A tryptophan juts from a loop just ahead of the paired cysteines in this target, a putative thioredoxin from Arabidopsis, and offers an antibody a broad aromatic face. The starting binder was an antibody Fv positioned against it.

Target sequence: MFPVMVMFTARWCGPCRDMIPILNKMDSEYKNEFKFYTVNFDTEIRFTERFDISYLPTTLVFKGGEQMAKVTGADPKKLRELVKKYI

Starting binder: VH: QVQLVQSGGGLVQPGGSLRVSCAASGFTVGKWSMDWVRQAPGKGFEWVGRSRRKADGGTTEYAASVRGRFTISRHTSEDLLYLELNTVKTEDTAVYFCARLIIVQSRSGTLTYLAIIWGQGTMVTVSS VL: DIQMTQSPSSVSASVGDRVIITCRASQGIGSNLAWYQQKPGRAPRLLIYDASNPFSGVPSRFSGRGSGTEFTLTINSLQPEDFATYYCQQSKNLPVTFGGGTKVEIK

Structure prediction before any mutation:
Amino acid sequence: MFPVMVMFTARWCGPCRDMIPILNKMDSEYKNEFKFYTVNFDTEIRFTERFDISYLPTTLVFKGGEQMAKVTGADPKKLRELVKKYI
Amino acid sequence: QVQLVQSGGGLVQPGGSLRVSCAASGFTVGKWSMDWVRQAPGKGFEWVGRSRRKADGGTTEYAASVRGRFTISRHTSEDLLYLELNTVKTEDTAVYFCARLIIVQSRSGTLTYLAIIWGQGTMVTVSS
Amino acid sequence: DIQMTQSPSSVSASVGDRVIITCRASQGIGSNLAWYQQKPGRAPRLLIYDASNPFSGVPSRFSGRGSGTEFTLTINSLQPEDFATYYCQQSKNLPVTFGGGTKVEIK
């Protein structure tokens, strides 16, 4: 089971949108090693409540079904570090 | 559906006390930072205070105009936020709004609090 | 405290007009500026955050720009539902402060 990175985003969140192409590049770069997803903050209320999301953007990392990390803000460098850590 | 439903308010004499309530629906109030903001009749807005959730520092901040007289508190098991107005003055007459805050990173990299979800407002009138 | 000065205090306009509202901060606030719309008896509605980013569901005729100390909200083609009072708000420092408002009225 691949490790997973999930970013909570919104269309009105500029830094969130700026991260989309960065996540797409990472998804291509780590194909078959790591999975990357976005979650719409405005429509996915159950997930935002479940994972205590009150910051945008917020990124969670999961491995083996467990939450391994939570990053607030648009921080590509830290996200890449987490990918390398949990790959 | 996420919403805030306010109650309380009304008429109070100068020097008196009153409590305004803000009920969260569709979310757990204890997990969110919350603001109180007021609007005097025919005027603009004045920020009253902020209750930050524990994960954001757990602090409560007040505007200078109300510090020492107003108290923001929570009843988290019932998803309630309170504003207690004590030693009220006529200049405290306003519609009081509660608002849920989201923290959003700006393009400069700083974090800002943004009020997207607002209660409907509760009128407080301070009059002899 | 950061003072927010908003102008004009009111404007009379017709449907289809371009309306420009200016907000000035007493000190630099970067892009930490939001615009709200308020109709009588209602809570304010967020239009623009971070100076220029429209909130979800905000019509494209609303745009914001500026940084530092000077900001504008533009309504490019005023519609009947846009007659309201508009407020800017800085969130760089506590206390959060608002402009005095601009009432947009039908001519």

The structures and the reported effects on binding all came from computation, and none was measured in an experiment. Binder residues carry H: for the heavy chain or L: for the light chain, and target residues have no prefix. Numbering is sequential along each chain and follows no antibody scheme.

In the starting model, CDR-H3 ran alongside the target loop from Ser54 to Leu56 and joined light-chain residues in surrounding the tryptophan, Trp12. CDR-H1 lay near Glu49 and Asp52. Each variant was made from the best design so far, the incumbent, and compared with it.

The first variant changed H:isoleucine 116 to threonine, at a CDR-H3 position that packed against Trp12. Predicted binding was weaker. The threonine made no lasting target contact, and new hydrogen bonds from CDR-H1 to Glu49 did not compensate. A smaller, more polar side chain probably covered the indole ring less well.

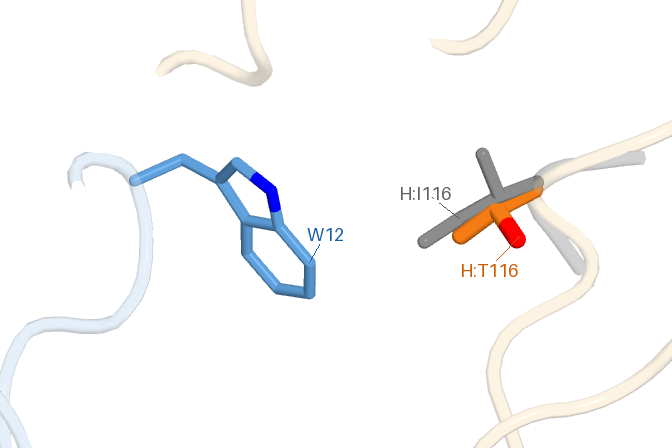
H:Isoleucine 116 to threonine beside Trp12, with the old side chain gray, the new one orange and the target blue. These views use one predicted model apiece and draw its polar contacts as dashes; a bond that most other predictions lack is treated as absent in the text.

The next paired H:phenylalanine 27 to arginine with L:serine 56 to glycine. The CDR-H1 phenylalanine had grazed Glu49, while the CDR-L2 serine had brushed Trp12 and Asp42. The result was a large predicted loss. The complex could not be modelled reliably, so there were no new contacts to interpret and neither edit could be singled out.

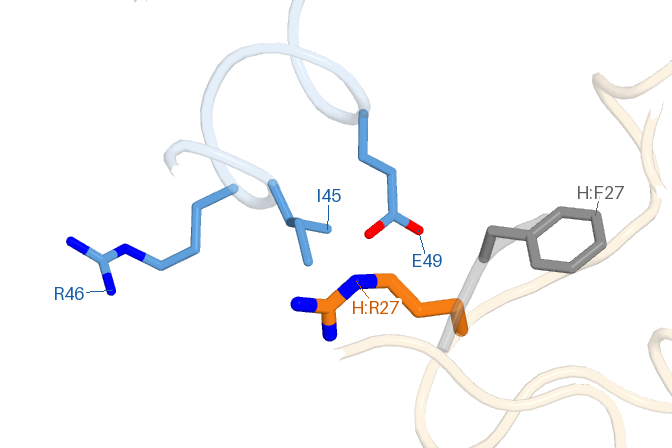
H:Phenylalanine 27 to arginine, with Ile45, Arg46 and Glu49.

H:Tryptophan 32 to arginine was combined with H:leucine 114 to asparagine. The tryptophan had rested on Ile53 and Ser54, and the leucine on Trp12. Predicted binding was much weaker, again without a dependable structure. Both edits exchanged hydrophobic packing for polar groups, a plausible cost at either position.

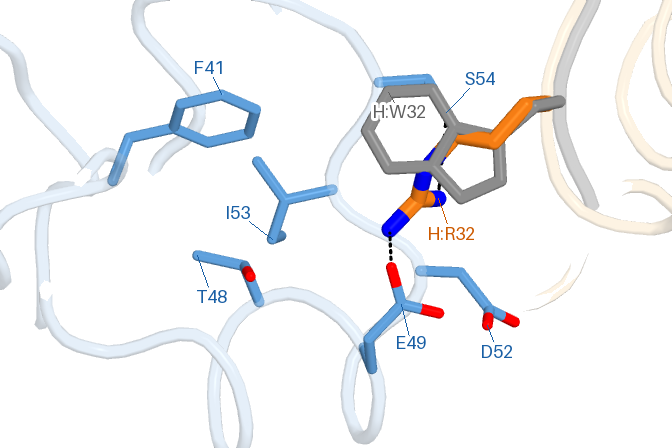
H:Tryptophan 32 to arginine, with Phe41, Glu49, Ile53, Ser54 and neighboring target residues.

H:Isoleucine 103 to arginine altered a CDR-H3 residue that lay against Tyr55 and formed backbone hydrogen bonds with Ser54 and Leu56. This variant underperformed in silico. The arginine kept those interactions, so the contacts did not explain the loss. One possibility was that isoleucine, branched close to the backbone, better supported the extended shape needed for strand-like pairing.

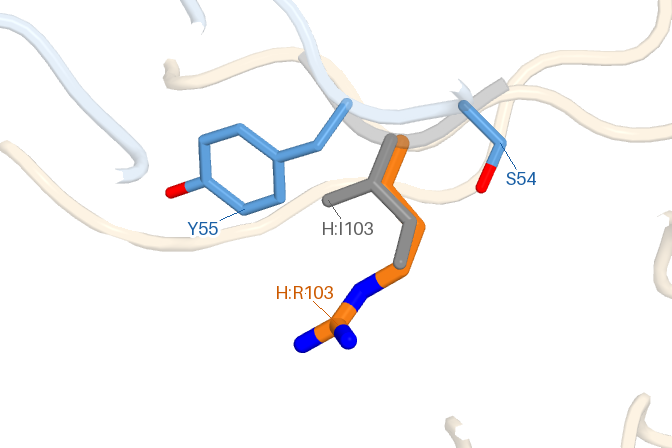
H:Isoleucine 103 to arginine, with Ser54 and Tyr55.

H:Phenylalanine 27 to aspartate was tried alone, replacing the ring that grazed Glu49. It was predicted to weaken binding greatly, and the binder's placement became uncertain. Repulsion from Glu49 may have contributed, but the arginine variant had also fared badly. A reason that would cover both charges was that the ring helped hold CDR-H1 in shape.

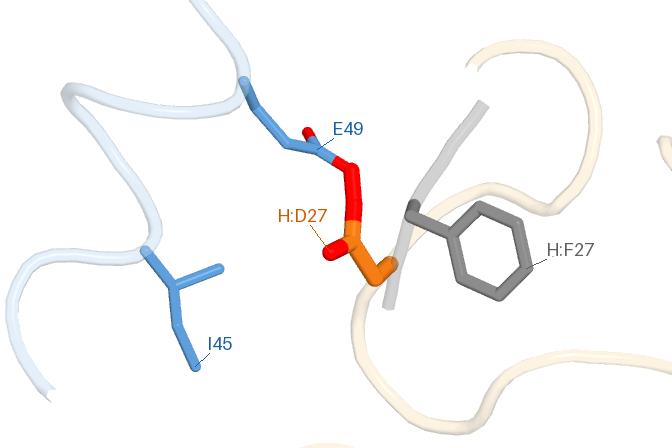
H:Phenylalanine 27 to aspartate, with Ile45 and Glu49.

In CDR-H2, H:aspartate 56 to isoleucine replaced a residue with no persistent target contact. Predicted binding was reduced. The isoleucine only skimmed Tyr55, perhaps too little to repay putting a hydrophobic group where a polar one had been. The starting design remained the incumbent.

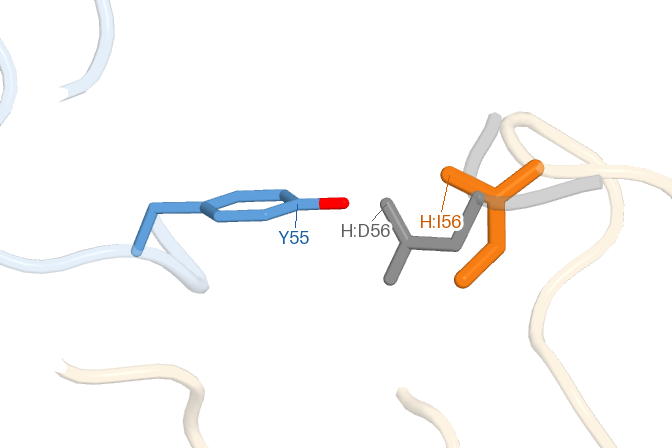
H:Aspartate 56 to isoleucine, with Tyr55.

Two CDR-H1 edits followed, H:valine 29 to isoleucine and H:lysine 31 to histidine. The valine had no regular contact with the target, and the lysine leaned on Asp52. Predicted binding was stronger, and this variant became the incumbent. H:His31 packed against Asp52 and hydrogen-bonded to it, while its backbone bonded to Ser54. H:Ile29 stayed off the target. The compact histidine ring was the likelier contributor, although the isoleucine could have helped from within the loop.

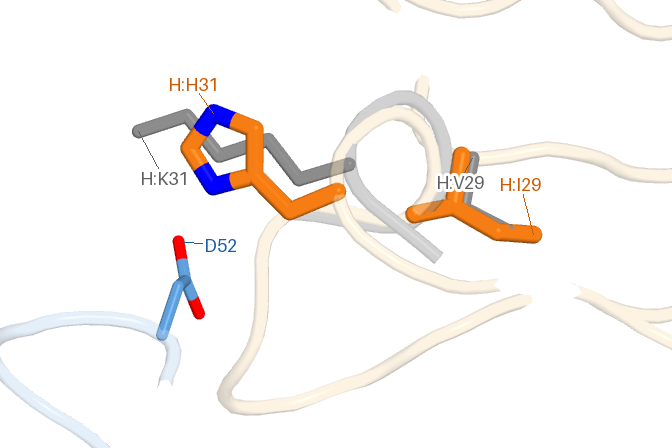
H:Lysine 31 to histidine and H:valine 29 to isoleucine, with Asp52 and the old binder laid onto the new pose.

H:Isoleucine 102 to valine came with L:serine 56 to valine. The isoleucine had nestled against Phe41, Ser54 and Leu56, and the serine had lightly touched Trp12 and Asp42. Predicted binding was sharply reduced. Both valines packed on Trp12, but H:Val102 held Phe41 without reaching Ser54 or Leu56, and H:His31 lost its bond to Ser54. The shorter side chain may have underfilled this hydrophobic patch, though the light-chain edit could not be excluded.

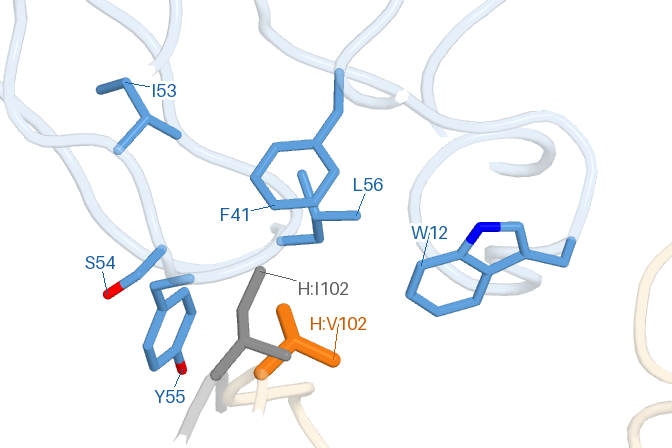
H:Isoleucine 102 to valine, with Trp12, Phe41, Ser54, Leu56 and their neighbors.

Another variant joined H:glutamine 105 to phenylalanine with L:serine 56 to histidine. The glutamine had paired backbone to backbone with Leu56 and hydrogen-bonded to the backbone of Ala74, while the serine sat at the fringe of Trp12 and Asp42. The variant underperformed badly in silico and gave no trustworthy pose. Phenylalanine cannot make a side-chain hydrogen bond, which offered one explanation, and crowding by either new ring offered another.

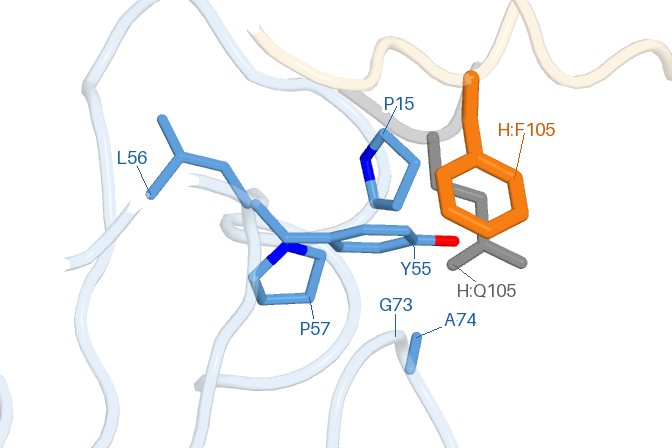
H:Glutamine 105 to phenylalanine, with Tyr55, Leu56, Gly73 and Ala74, the variant laid onto the earlier design's pose.

H:Leucine 111 to proline was tested with L:asparagine 93 to threonine. The CDR-H3 leucine had packed against Tyr55, whereas the CDR-L3 asparagine had not engaged the target. The pair brought a predicted gain and was carried forward. The proline only grazed Tyr55 and the threonine made no steady contact, but H:Trp32 traded its packing on Ile53 for a hydrogen bond to Glu49. Proline restricts the backbone and might have steadied the long loop, though the contacts gave no clear explanation.

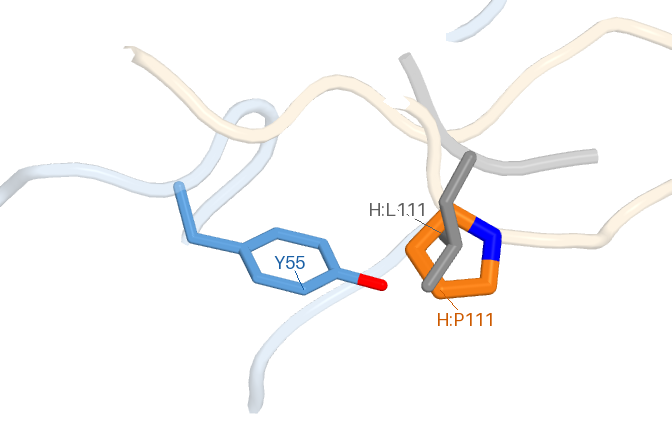
H:Leucine 111 to proline, with Tyr55.

H:Histidine 31 to lysine and L:threonine 93 to asparagine restored two starting residues. The histidine had engaged Asp52 and Ser54, and the threonine lay away from the target. Predicted binding was weaker. The lysine formed a salt bridge with Asp52 and bonded to the backbone of Glu49, but the link to Ser54 disappeared. Histidine's close fit may have been worth more than an exposed charge pair, although the other reversion might also have mattered.

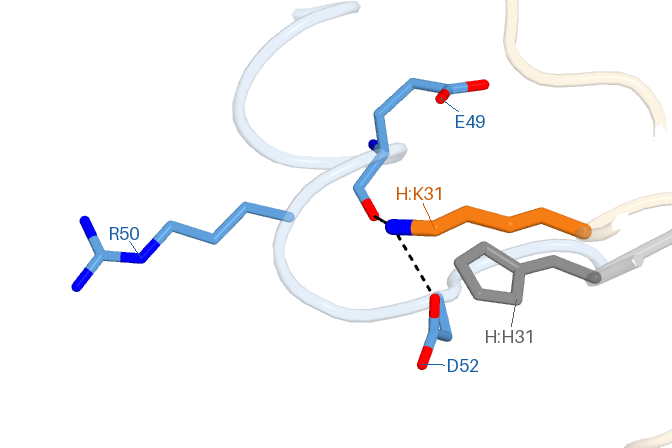
H:Histidine 31 to lysine, with Glu49, Arg50 and Asp52.

Within CDR-H3, H:valine 104 to leucine accompanied H:glutamine 105 to tyrosine. The valine had touched Trp12, and the glutamine had bonded to the backbones of Leu56 and Ala74. Together they were predicted to weaken binding severely. The leucine reached Trp12 and Leu56, and the tyrosine packed on Tyr55 and Gly73 while keeping the Leu56 pairing. However, the Ala74 bond vanished, as did those from H:His31 to Asp52 and H:Trp32 to Glu49. The added bulk probably shifted the binder, and new CDR-H2 contacts did not make up for it.

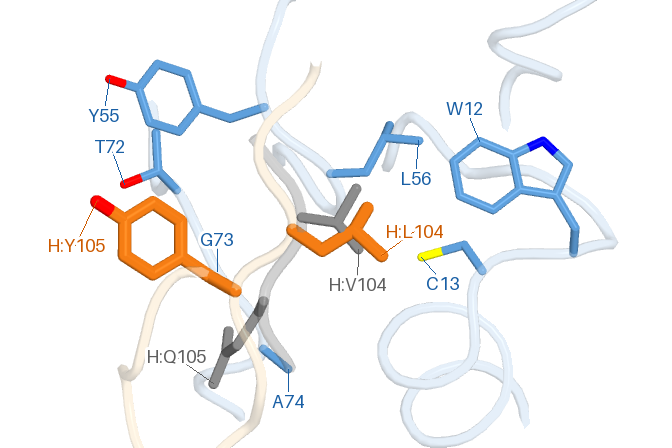
H:Glutamine 105 to tyrosine and H:valine 104 to leucine, with Trp12, Tyr55, Leu56, Gly73 and Ala74.

H:Isoleucine 102 to serine was coupled with H:isoleucine 116 to leucine. In the incumbent, both isoleucines touched Trp12, and H:Ile102 also met Phe41 and Leu56. The outcome was a predicted loss. H:Leu116 still packed on Trp12, but H:Ser102 retained only Phe41. As with valine, shortening position 102 coincided with losing Leu56, suggesting that reach mattered here, though neither edit was tested alone.

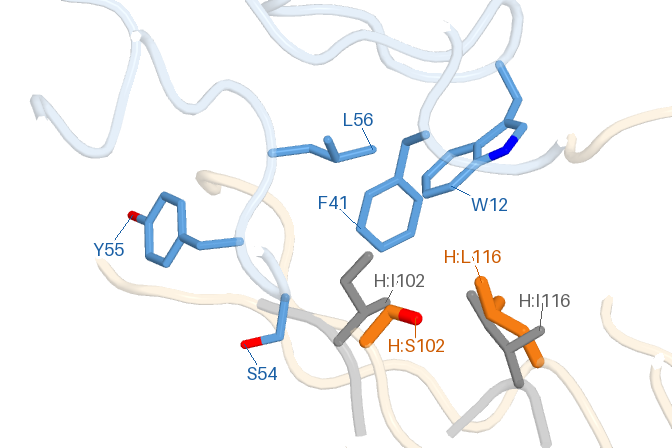
H:Isoleucine 102 to serine and H:isoleucine 116 to leucine, with Trp12, Phe41, Ser54, Tyr55 and Leu56.

Next came H:phenylalanine 27 to asparagine with L:phenylalanine 55 to valine. The heavy-chain ring by now packed against Glu49, and the light-chain ring against Trp12. Predicted binding was far weaker. The asparagine hardly reached Glu49 and the valine fell away from Trp12. H:Thr28 and H:Trp32 also lost hydrogen bonds to Glu49. Removing the rings seemed to loosen two parts of the interface at once.

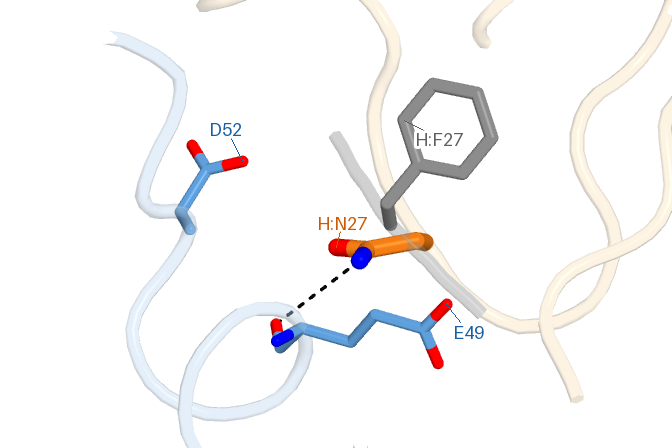
H:Phenylalanine 27 to asparagine, with Glu49, Asp52 and the old binder laid onto the new pose.

H:Phenylalanine 27 to lysine was tried with H:isoleucine 103 to methionine, replacing the ring on Glu49 and the residue that paired with Ser54 and Leu56 beside Tyr55. The variant underperformed by a wide margin in silico. Methionine preserved the isoleucine's contacts. Lysine, despite its complementary charge, only brushed Glu49, while H:Thr28 lost its bonds there and H:Trp32 left Phe41. This again suggested that the phenylalanine supported its loop, though methionine may have added to the cost.

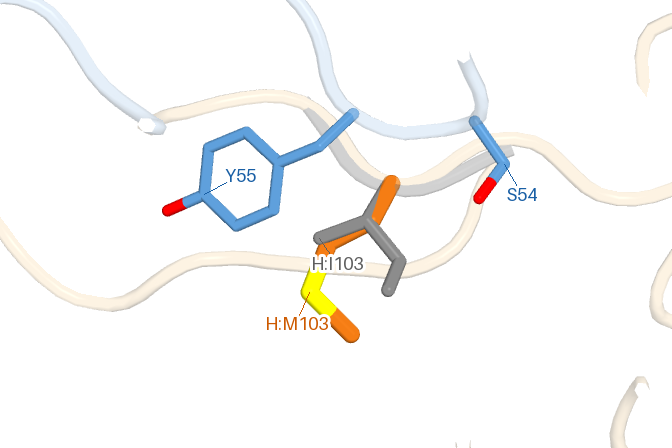
H:Isoleucine 103 to methionine, with Ser54 and Tyr55.

H:Histidine 31 to lysine returned, this time with H:arginine 107 to serine. The histidine had bonded to Asp52 and Ser54. The arginine had formed a salt bridge with Asp18 while lying near the like-charged Arg17. Predicted binding was reduced. The lysine again paired with Asp52 and missed Ser54, and the serine held no target contact. Any relief from repulsion by Arg17 apparently failed to offset what the edits gave up.

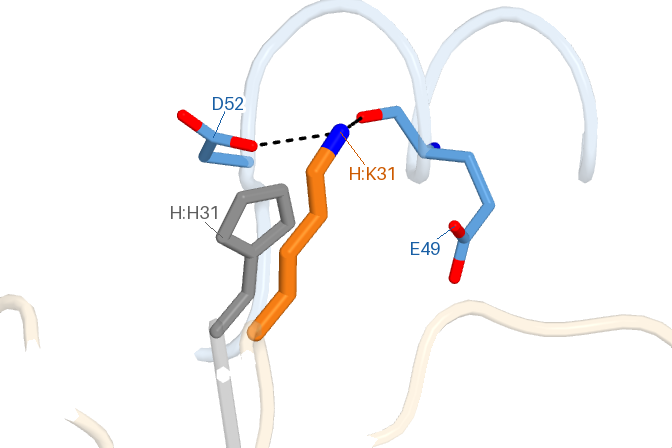
H:Histidine 31 to lysine, with Glu49 and Asp52.

H:Threonine 112 to leucine changed a CDR-H3 residue with no sustained target contact. Predicted binding was improved, making this variant the incumbent. The leucine did not engage the target either, so the contacts left the gain unexplained. Better packing within the antibody was one possibility.

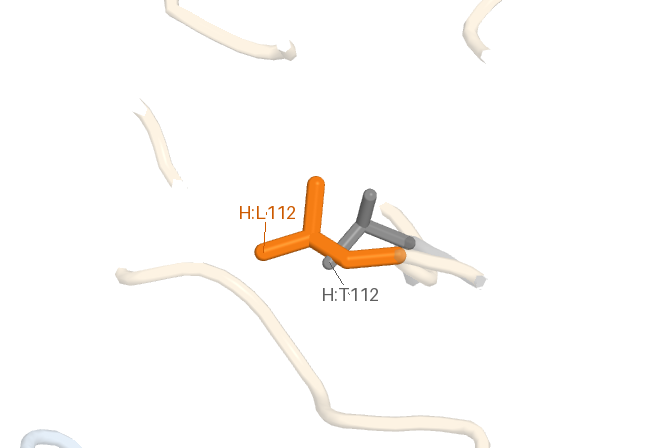
H:Threonine 112 to leucine, with no target residue close enough to be drawn.

H:Tyrosine 113 to tryptophan was combined with L:asparagine 32 to glutamate, at positions in CDR-H3 and CDR-L1 that stood clear of the target. Predicted binding was essentially unchanged, and the incumbent stayed. Neither new residue made a lasting contact. H:Arg53 gained a salt bridge with Asp52, while H:Arg107 lost its bridge with Asp18 and H:His31 and H:Ile102 lost hold of Ser54, changes that may have roughly cancelled.

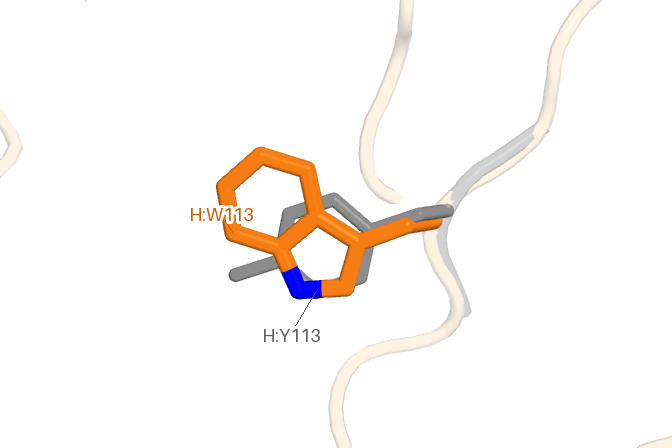
H:Tyrosine 113 to tryptophan, with no target residue close enough to be drawn.

The best design overall carried H:valine 29 to isoleucine, H:lysine 31 to histidine, H:leucine 111 to proline, H:threonine 112 to leucine and L:asparagine 93 to threonine. Its predicted binding was far stronger than that of the starting design, and its interface was modelled with confidence.

Final binder: VH: QVQLVQSGGGLVQPGGSLRVSCAASGFTIGHWSMDWVRQAPGKGFEWVGRSRRKADGGTTEYAASVRGRFTISRHTSEDLLYLELNTVKTEDTAVYFCARLIIVQSRSGTPLYLAIIWGQGTMVTVSS VL: DIQMTQSPSSVSASVGDRVIITCRASQGIGSNLAWYQQKPGRAPRLLIYDASNPFSGVPSRFSGRGSGTEFTLTINSLQPEDFATYYCQQSKTLPVTFGGGTKVEIK

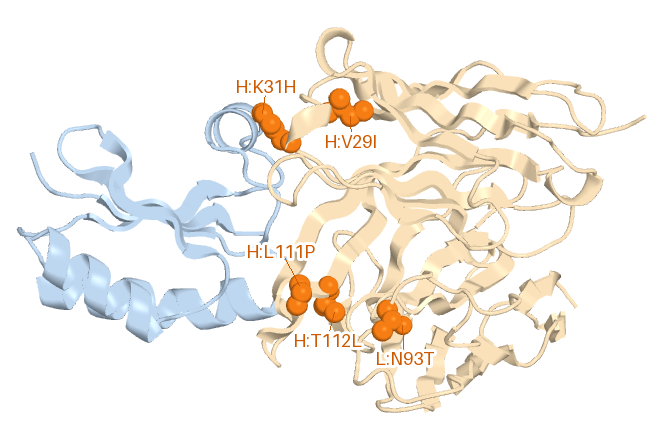
The whole final complex, with the target pale blue, the binder pale orange and the side chains that differ from the start as orange spheres.

Against this target, the predictions favored hydrophobic and aromatic cover around Trp12, supplied by H:Val104, H:Ile116, L:Tyr49 and L:Phe55. They favored a full-sized aliphatic side chain at H:102 to span Phe41 and Leu56, and isoleucine at H:103, where the backbone paired with Ser54 and Leu56. Glutamine at H:105 offered a slender polar link to Ala74. Along the acidic edge, the preferred designs had rings: H:Phe27 against Glu49, H:His31 bonding to Asp52 and Ser54, and H:Trp32 between Phe41 and Glu49. They also kept H:Arg107 opposite Asp18, and the gain from H:Leu112 showed that positions outside the contact surface could matter.

The predictions disfavored charged or polar replacements for H:Phe27, a small polar residue at H:116 and arginine at H:103. With less certainty, because these edits came in pairs, they also disfavored shortening H:102, placing an aromatic ring at H:105 and removing the rings at H:31, H:32 or L:55. Extra contacts or a complementary charge did not by themselves improve predicted binding, and the favored designs kept the hydrophobic packing and backbone pairing together.